The target is an SMI1/KNR4 family protein from Gammaproteobacteria.

Target sequence: MAKHNKSAMYKLNYKLVLRIIRDYFLIIKLPKDYTDYLAQTEVFFGETDFEFGGYFELEPLENIEEFNKDIQTGIYAPGFIAFGSDGGGEILAFDKSGKIYLLPLIGMSLNDAILIASSWHEFEQHILNP

Starting nanobody sequence: QVQLVETGGGLVQAGGSLRLSCVASGGTSEIDSMGWFRQAPGKERDFVAGITFSRGITYYQDSVKGRFTISRDNAKNTVYLQMNSLKPEDTAVYYCKAIVRDGRGPASYDDVWGRGTLVTVSS

Folding the sequences together gives this model.
């Protein structure tokens, strides 16, 4: 019951997020492996062992539209959807293919994107003490 | 509230060097990153260089790469902009900016600006 209820609510919220993003930005979906993770997780922060790894925080699905509007991802990094941050000046963002990059909040530009992982699946495997 | 004060501007001949400083005070534990922007007469304010406080990663506008260096004093909330090989097109008012968490959640930020310092590069 609870798992099915969470899945149904997450699917509705996911569709709502896609509709809102489409209304204000070009259509960029969150990757399915990420939305599946969000449906099952109770933990929205952690650390990774990537070279540019360390502390990360994830935005709740319902906040992603406002987050991207506030930091103006659609203007300064078109084609990306920001979904989290490192708590200290960089954001985590998916590109159109689902690769994960770090982008700086100050002076955000596509030219400064640092590749972290090829997918959420890869990123998740590097999370320490999950 | 965070306050920023820039110093180090002035008049310098082309090919010369200047070092700008930006001292942050007030709620400085909430600063995520700091950087420099510049505004030349008749132009919009443009990004020059930035440094993040979590990882210390530095970012530069292409036109200043190799000539300008941003750095941070780890013990203080002070950033520096070392400007070498200056050109007349670097003439501008240079502004320090801080991105500060506003306490409303992990991804909620305010921009804080300094008053600016004038750099004039003569040919």
């Amino acid at each position: 019951m609870a798992k099915h209820n969470k899945s149904a609510m997450y699917k509705l919220n996911y569709k709502l997020v896609l509709r809102i993003i489409r209304d204000y930005f070009l259509i960029i979906k969150l990757p399915k492996d990420y939305t599946d993770y969000l449906a099952q997780t109770e933990v929205f922060f952690g650390e990774t062992d990537f070279e540019f790894g360390g502390y990360f925080e994830l935005e709740p699905l319902e906040n992603i539209e406002e987050f991207n509007k506030d930091i103006q991802t659609g203007i300064y990094a078109p084609g990306f959807i920001a979904f989290g941050s490192d708590g200290g000046g960089e954001i985590l963002a998916f590109d159109k293919s689902g690769k994960i990059y770090l982008l700086p909040l100050i002076g955000m530009s596509l030219n400064d994107a640092i590749l972290i992982a090829s997918s959420w699946h890869e990123f998740e495997q590097h999370i320490l003490n999950p | 509230q965070v306050q920023l004060v820039e110093t180090g501007g002035g008049l310098v001949q082309a090919g010369g060097s200047l070092r700008l400083s930006c001292v942050a005070s007030g709620g400085t534990s909430e600063i995520d990153s700091m950087g420099w922007f510049r505004q030349a007469p008749g132009k919009e304010r443009d990004f020059v260089a930035g440094i993040t406080f979590s990882r210390g990663i530095t970012y530069y506008q292409d036109s200043v790469k190799g000539r300008f260096t941003i750095s941070r004093d780890n013990a203080k909330n002070t950033v520096y902009l070392q400007m070498n090989s200056l050109k007349p097109e670097d003439t501008a008012v240079y502004y320090c900016k801080a991105i500060v968490r506003d306490g409303r959640g992990p991804a909620s930020y305010d921009d804080v600006w300094g008053r600016g310092t004038l750099v004039t590069v003569s040919s």

All structures and binding outcomes here are computed predictions, not measurements.

## Step 1

What does R101P + P106K, in the binder's CDR3, do to the starting design?

The pair is disfavored by the calculation, so the starting design remains the parent. Binder R101 donates a hydrogen bond to the backbone of target G87, which proline cannot do, and binder P106 grazes target E57 and E59. Neither replacement keeps a steady contact, despite the acidic residues near the lysine.

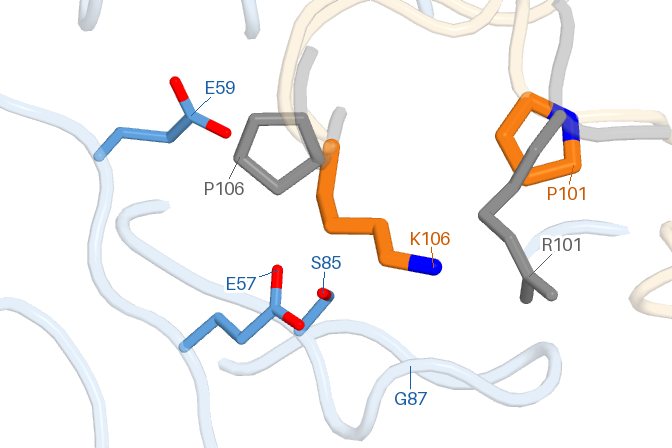
R101P + P106K near target E57, E59 and G87, with old side chains gray, new ones orange and target residues blue. Here and below, any dashes link polar atoms that lie close in one sampled model; the text follows the consensus of the predictions, so the two can differ.

## Step 2

How does the binder fare with larger side chains in CDR1 and CDR3, S33M + I99F?

The calculation strongly disfavors them. Binder M33 reaches beyond target I106 to G89 and L105, while binder F99 keeps isoleucine's contacts with target L105 and I106. Some contacts form elsewhere, but binder D32 leaves target G88, and binder T52 loses target G89 and its hydrogen bond to E90. The added bulk may displace these neighbors.

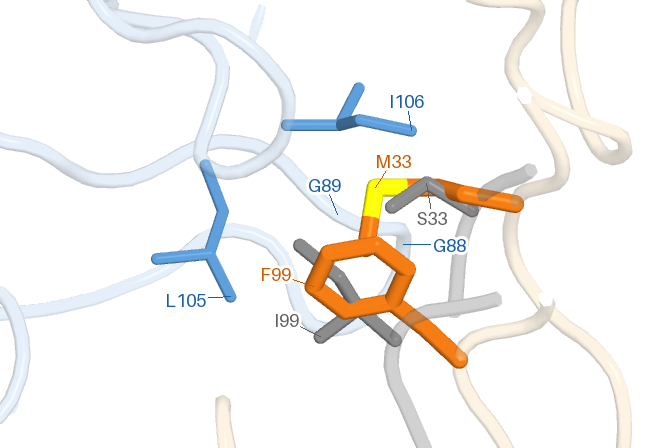
S33M + I99F beside target G88, G89, L105 and I106.

## Step 3

What follows from F53I + R55P in the binder's CDR2?

This variant is heavily disfavored and has no reliable predicted placement. In the parent, binder F53 forms a backbone hydrogen bond with target G88. Binder R55 makes salt bridges to target D86 and E90 and hydrogen bonds to the backbone of target F52 and G53. Proline can supply none of arginine's bonds, a plausible cause, although F53I may contribute.

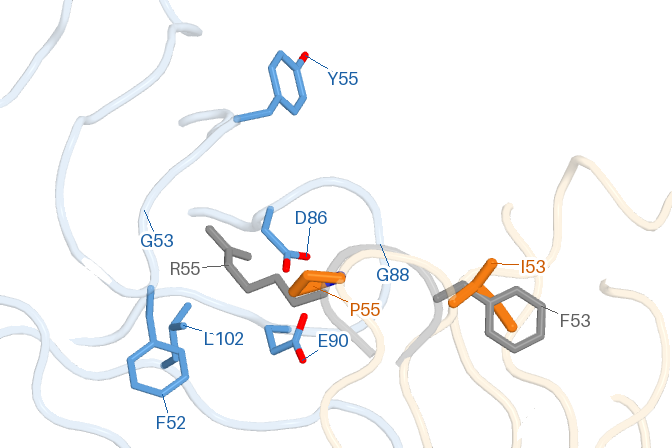
F53I + R55P overlaid on the parent's pose, with target F52, G53, D86, G88 and E90.

## Step 4

Where does R55K + A107L, spanning CDR2 and CDR3, leave the binder?

It is favored by the calculation and becomes the parent. Binder K55 gives up arginine's salt bridge to target E90 and hydrogen bond to target F52. It still pairs with target D86, bonds to the G53 backbone and rests against F52 and L102.

Binder L107 retains alanine's contacts with target E59 and F67 and extends to G84 and S85. Fuller packing there may explain the gain, but neither substitution is tested alone.

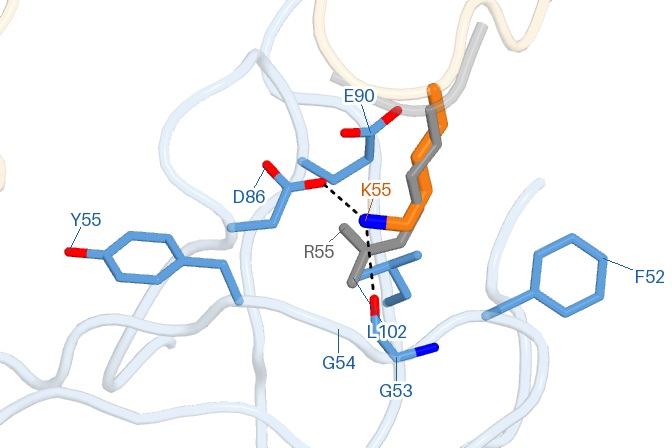
R55K among target F52, G53, D86, E90 and L102.

## Step 5

How does the new parent respond to G35W + P106R, in CDR1 and CDR3?

The result is disfavored by a wide margin, with no dependable model of the complex. In the parent, binder G35 only brushes target I106, as binder P106 does target E57. Tryptophan may be too large for the space beside target I106, though its effect cannot be separated from that of replacing a rigid proline.

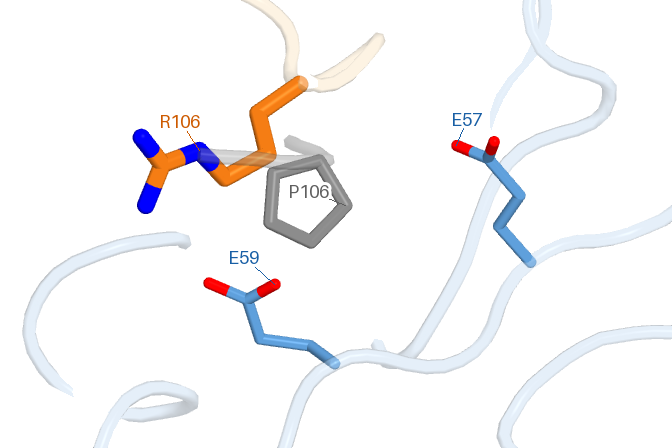
P106R overlaid on the parent's pose, near target E57 and E59.

## Step 6

What is the effect of G35S + F53Y, in the binder's CDR1 and CDR2?

The calculation strongly disfavors the pair and cannot place the binder with confidence. The parent's F53 bonds to target G88 through its backbone, which tyrosine could also do, and its G35 scarcely meets target I106. These contacts do not explain so large a loss.

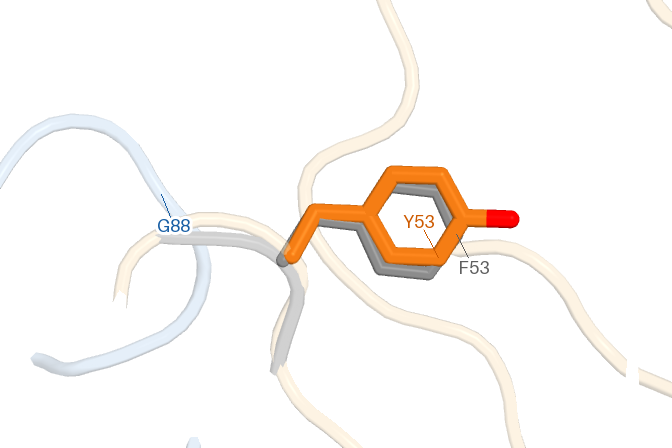
F53Y overlaid on the parent's pose, beside target G88.

## Step 7

What happens when the binder's CDR1 and CDR3 trade residue types in D32Y + Y109D?

The swap is sharply disfavored, leaving the binding geometry uncertain. In the parent, binder D32 lies against target G88 and binder Y109 against target L105. A charged aspartate is probably a poor partner for that leucine, and the bulkier tyrosine at binder position 32 may also interfere.

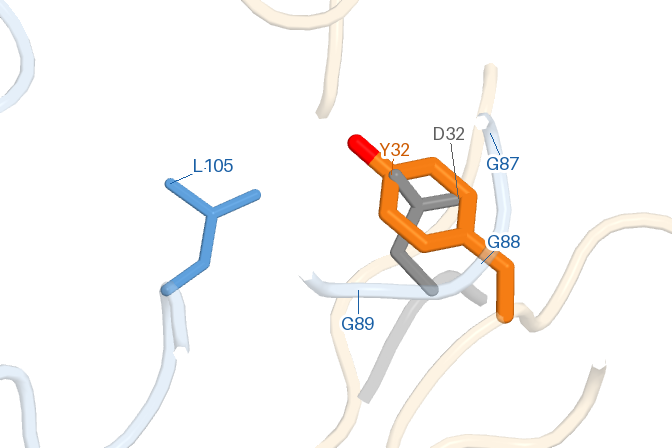
D32Y near target G87, G88, G89 and L105.

## Step 8

How does L107D + Y109M in the binder's CDR3 compare with the parent?

It is strongly disfavored by the calculation, and no trustworthy pose emerges. Binder L107 normally sits against target E59, F67, G84 and S85. Aspartate would remove nonpolar surface and bring a negative charge near target E59, a likely mismatch. Methionine also replaces the ring that meets target L105, so the cause may be shared.

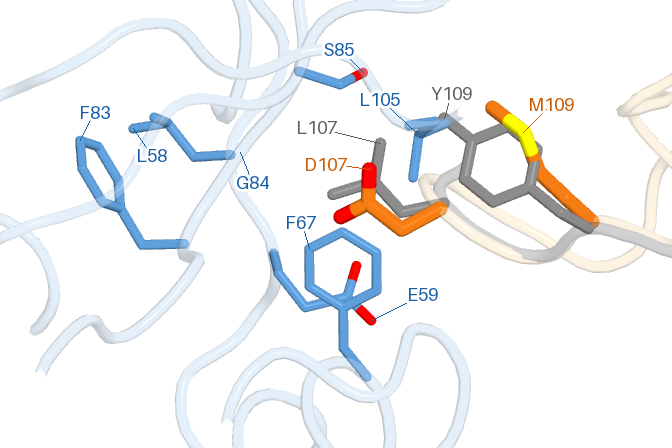
L107D + Y109M overlaid on the parent's pose, with target E59, F67, G84, S85 and L105.

## Step 9

What comes of G35A + Y59I, in the binder's CDR1 and CDR2?

The calculation disfavors this combination. Binder A35 makes fuller contact with target I106 than glycine does, and binder I59 keeps tyrosine's partners, target P104 and D112. Nearby CDR2 contacts rearrange, while binder F37 and K97 both lose target I106. Even an added methyl group may shift how that isoleucine is seated, although Y59I could also be responsible.

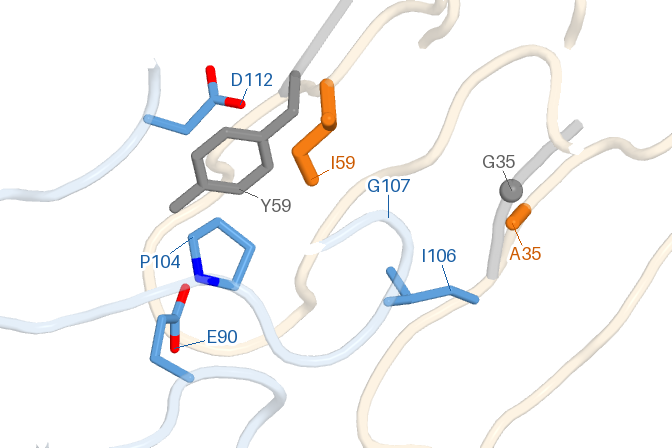
G35A + Y59I with target E90, P104, I106 and D112.

## Step 10

Does S33I + G50R, also in CDR1 and CDR2, help or hurt the binder?

It is heavily disfavored, with no convincing docked arrangement. In the parent, binder S33 touches target I106 and binder G50 lies just within reach of it. A branched side chain and a long, charged one could together crowd out this target residue.

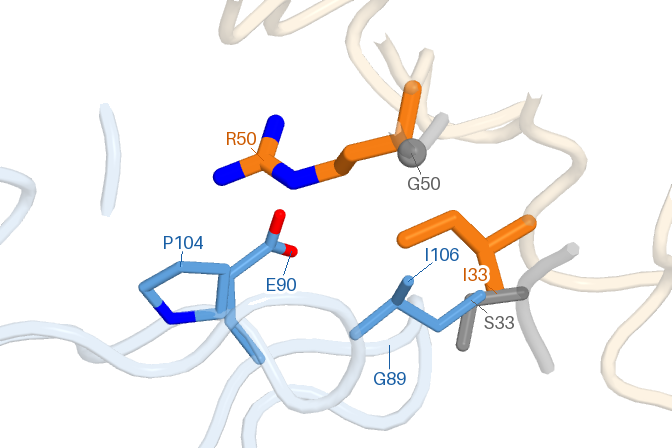
S33I + G50R near target G89, E90, P104 and I106.

## Step 11

What does S33A + S54K do in those same binder loops?

This pair is favored by the calculation and is carried forward. Binder A33 keeps the contact with target I106 while shedding a hydroxyl, which may suit that nonpolar partner. Binder K54 preserves serine's packing and backbone hydrogen bond with target G88 and adds a bond to the backbone of target D86.

Elsewhere, binder P106 settles against target E57, while the hydrogen bonds from binder F53 to target G88 and binder R101 to target G87 disappear. The gain cannot be assigned to either substitution alone.

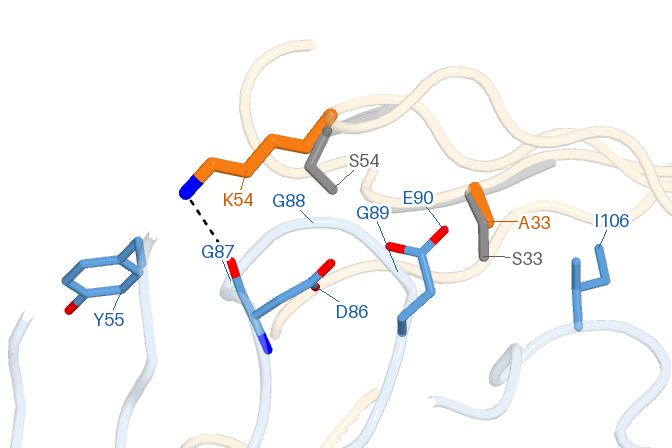
S33A + S54K with target D86, G87, G88 and I106.

## Step 12

What if the binder's new CDR2 lysine changes again, through K54I?

The calculation favors isoleucine, and this variant becomes the parent. Binder I54 still lies against target G88 but lacks lysine's hydrogen bonds to target D86 and G88. Meanwhile, binder F53 regains its backbone bond to target G88. Lysine's bonds therefore seem dispensable, and the branched side chain may support a better local backbone fit.

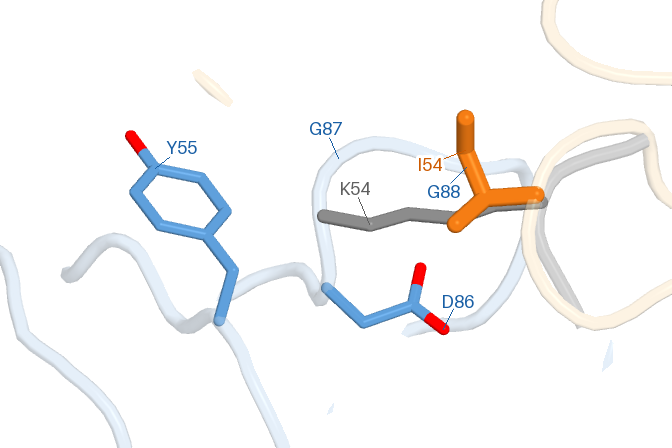
K54I beside target Y55, D86, G87 and G88.

## Step 13

How does the binder take D32L + L107F, in CDR1 and CDR3?

The variant is disfavored, and the parent stays. Binder L32 meets target G88 as aspartate does. In this parent, binder L107 contacts target E59, F67, A82, F83, G84 and I91, with a backbone hydrogen bond to E59. Phenylalanine loses that bond and target A82, F83 and I91, touching E57, L58 and S85 instead.

Binder R104 also loses its salt bridge to target E66 and its contact with F67. The ring may fit leucine's site poorly and move the loop, though D32L is not ruled out.

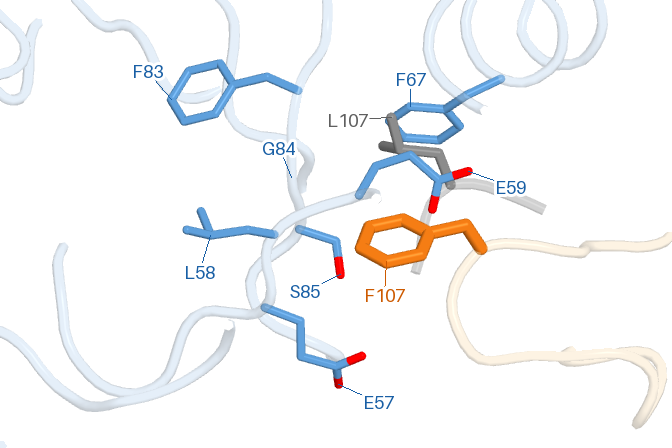
L107F among target E57, L58, E59, F67, G84 and S85.

## Step 14

What does the single substitution R104N do in the binder's CDR3?

It is strongly disfavored by the calculation. Arginine pairs with target E66 and lies along F67, whereas the shorter, neutral asparagine holds no lasting contact. Binder P106 also loses target E57 and E59, and binder Y59 loses a hydrogen bond to target E90. Arginine's charge and reach appear to help anchor the loop.

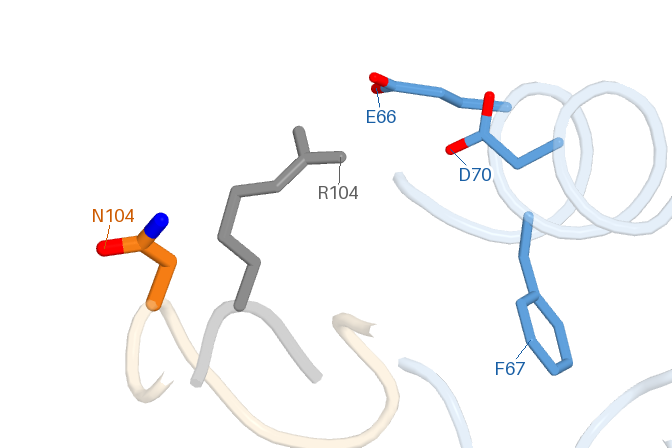
R104N near target E66, F67 and D70.

## Step 15

How does K55M alone, in the binder's CDR2, turn out?

The calculation disfavors it by a large margin and finds no reliable pose. Methionine could in principle mimic lysine's packing against target F52 and L102, but it cannot form the salt bridge to target D86 or donate the hydrogen bond to G53. Those polar interactions are probably central here.

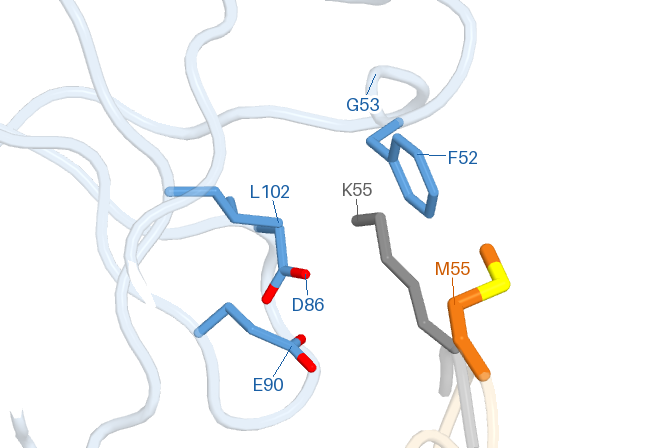
K55M overlaid on the parent's pose, with target F52, G53, D86 and L102.

## Step 16

What results from K55H + R101Y, in the binder's CDR2 and CDR3?

The pair is strongly disfavored, and the binder's placement is unresolved. The parent's R101 only skims target G87, while its K55 engages target D86 and G53. Histidine is shorter than lysine and mostly neutral, so a lost salt bridge would fit the K55M result, although R101Y may add to the loss.

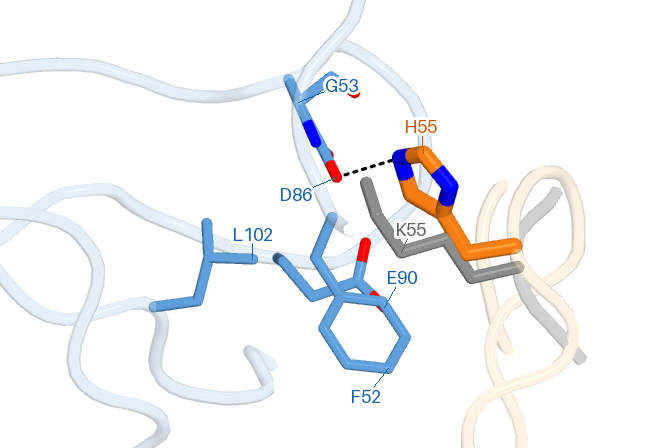
K55H near target F52, G53, D86, E90 and L102.

## The resulting design

The best design comes from step 12 and carries S33A + S54I + R55K + A107L. The calculation strongly favors it over the start, and its interface is predicted with confidence.

Final sequence: QVQLVETGGGLVQAGGSLRLSCVASGGTSEIDAMGWFRQAPGKERDFVAGITFIKGITYYQDSVKGRFTISRDNAKNTVYLQMNSLKPEDTAVYYCKAIVRDGRGPLSYDDVWGRGTLVTVSS

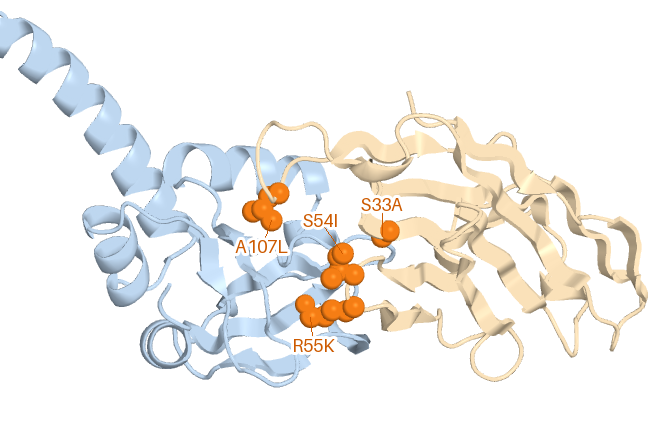
The whole final complex, with the target pale blue, the binder pale orange and side chains that differ from the start as orange spheres.

## What this target wants

The predictions favor long, positively charged side chains at two binder positions: K55, facing target D86 and the G53 backbone, and R104, facing target E66 and F67. A single neutral replacement at either is very costly.

They also favor moderately sized nonpolar residues. Isoleucine outperforms lysine at binder position 54, beside the backbone bond from binder F53 to target G88. Leucine appears to suit binder position 107, against target F67 and the A82 to G84 strand, though that evidence comes from paired substitutions.

Target I106 is surrounded by binder A33, F37, F47, K97 and I99, and the results are consistent with keeping binder positions 33, 35 and 50 small. Around this patch, the modelled interface retains hydrogen bonds from binder T52 and Y59 to target E90, with binder Y109 against target L105.

The clearest thing to avoid is removing either positive anchor. Paired substitutions also caution against crowding target I106, putting an aromatic ring at binder position 107, or placing an acid at binder position 107 or 109.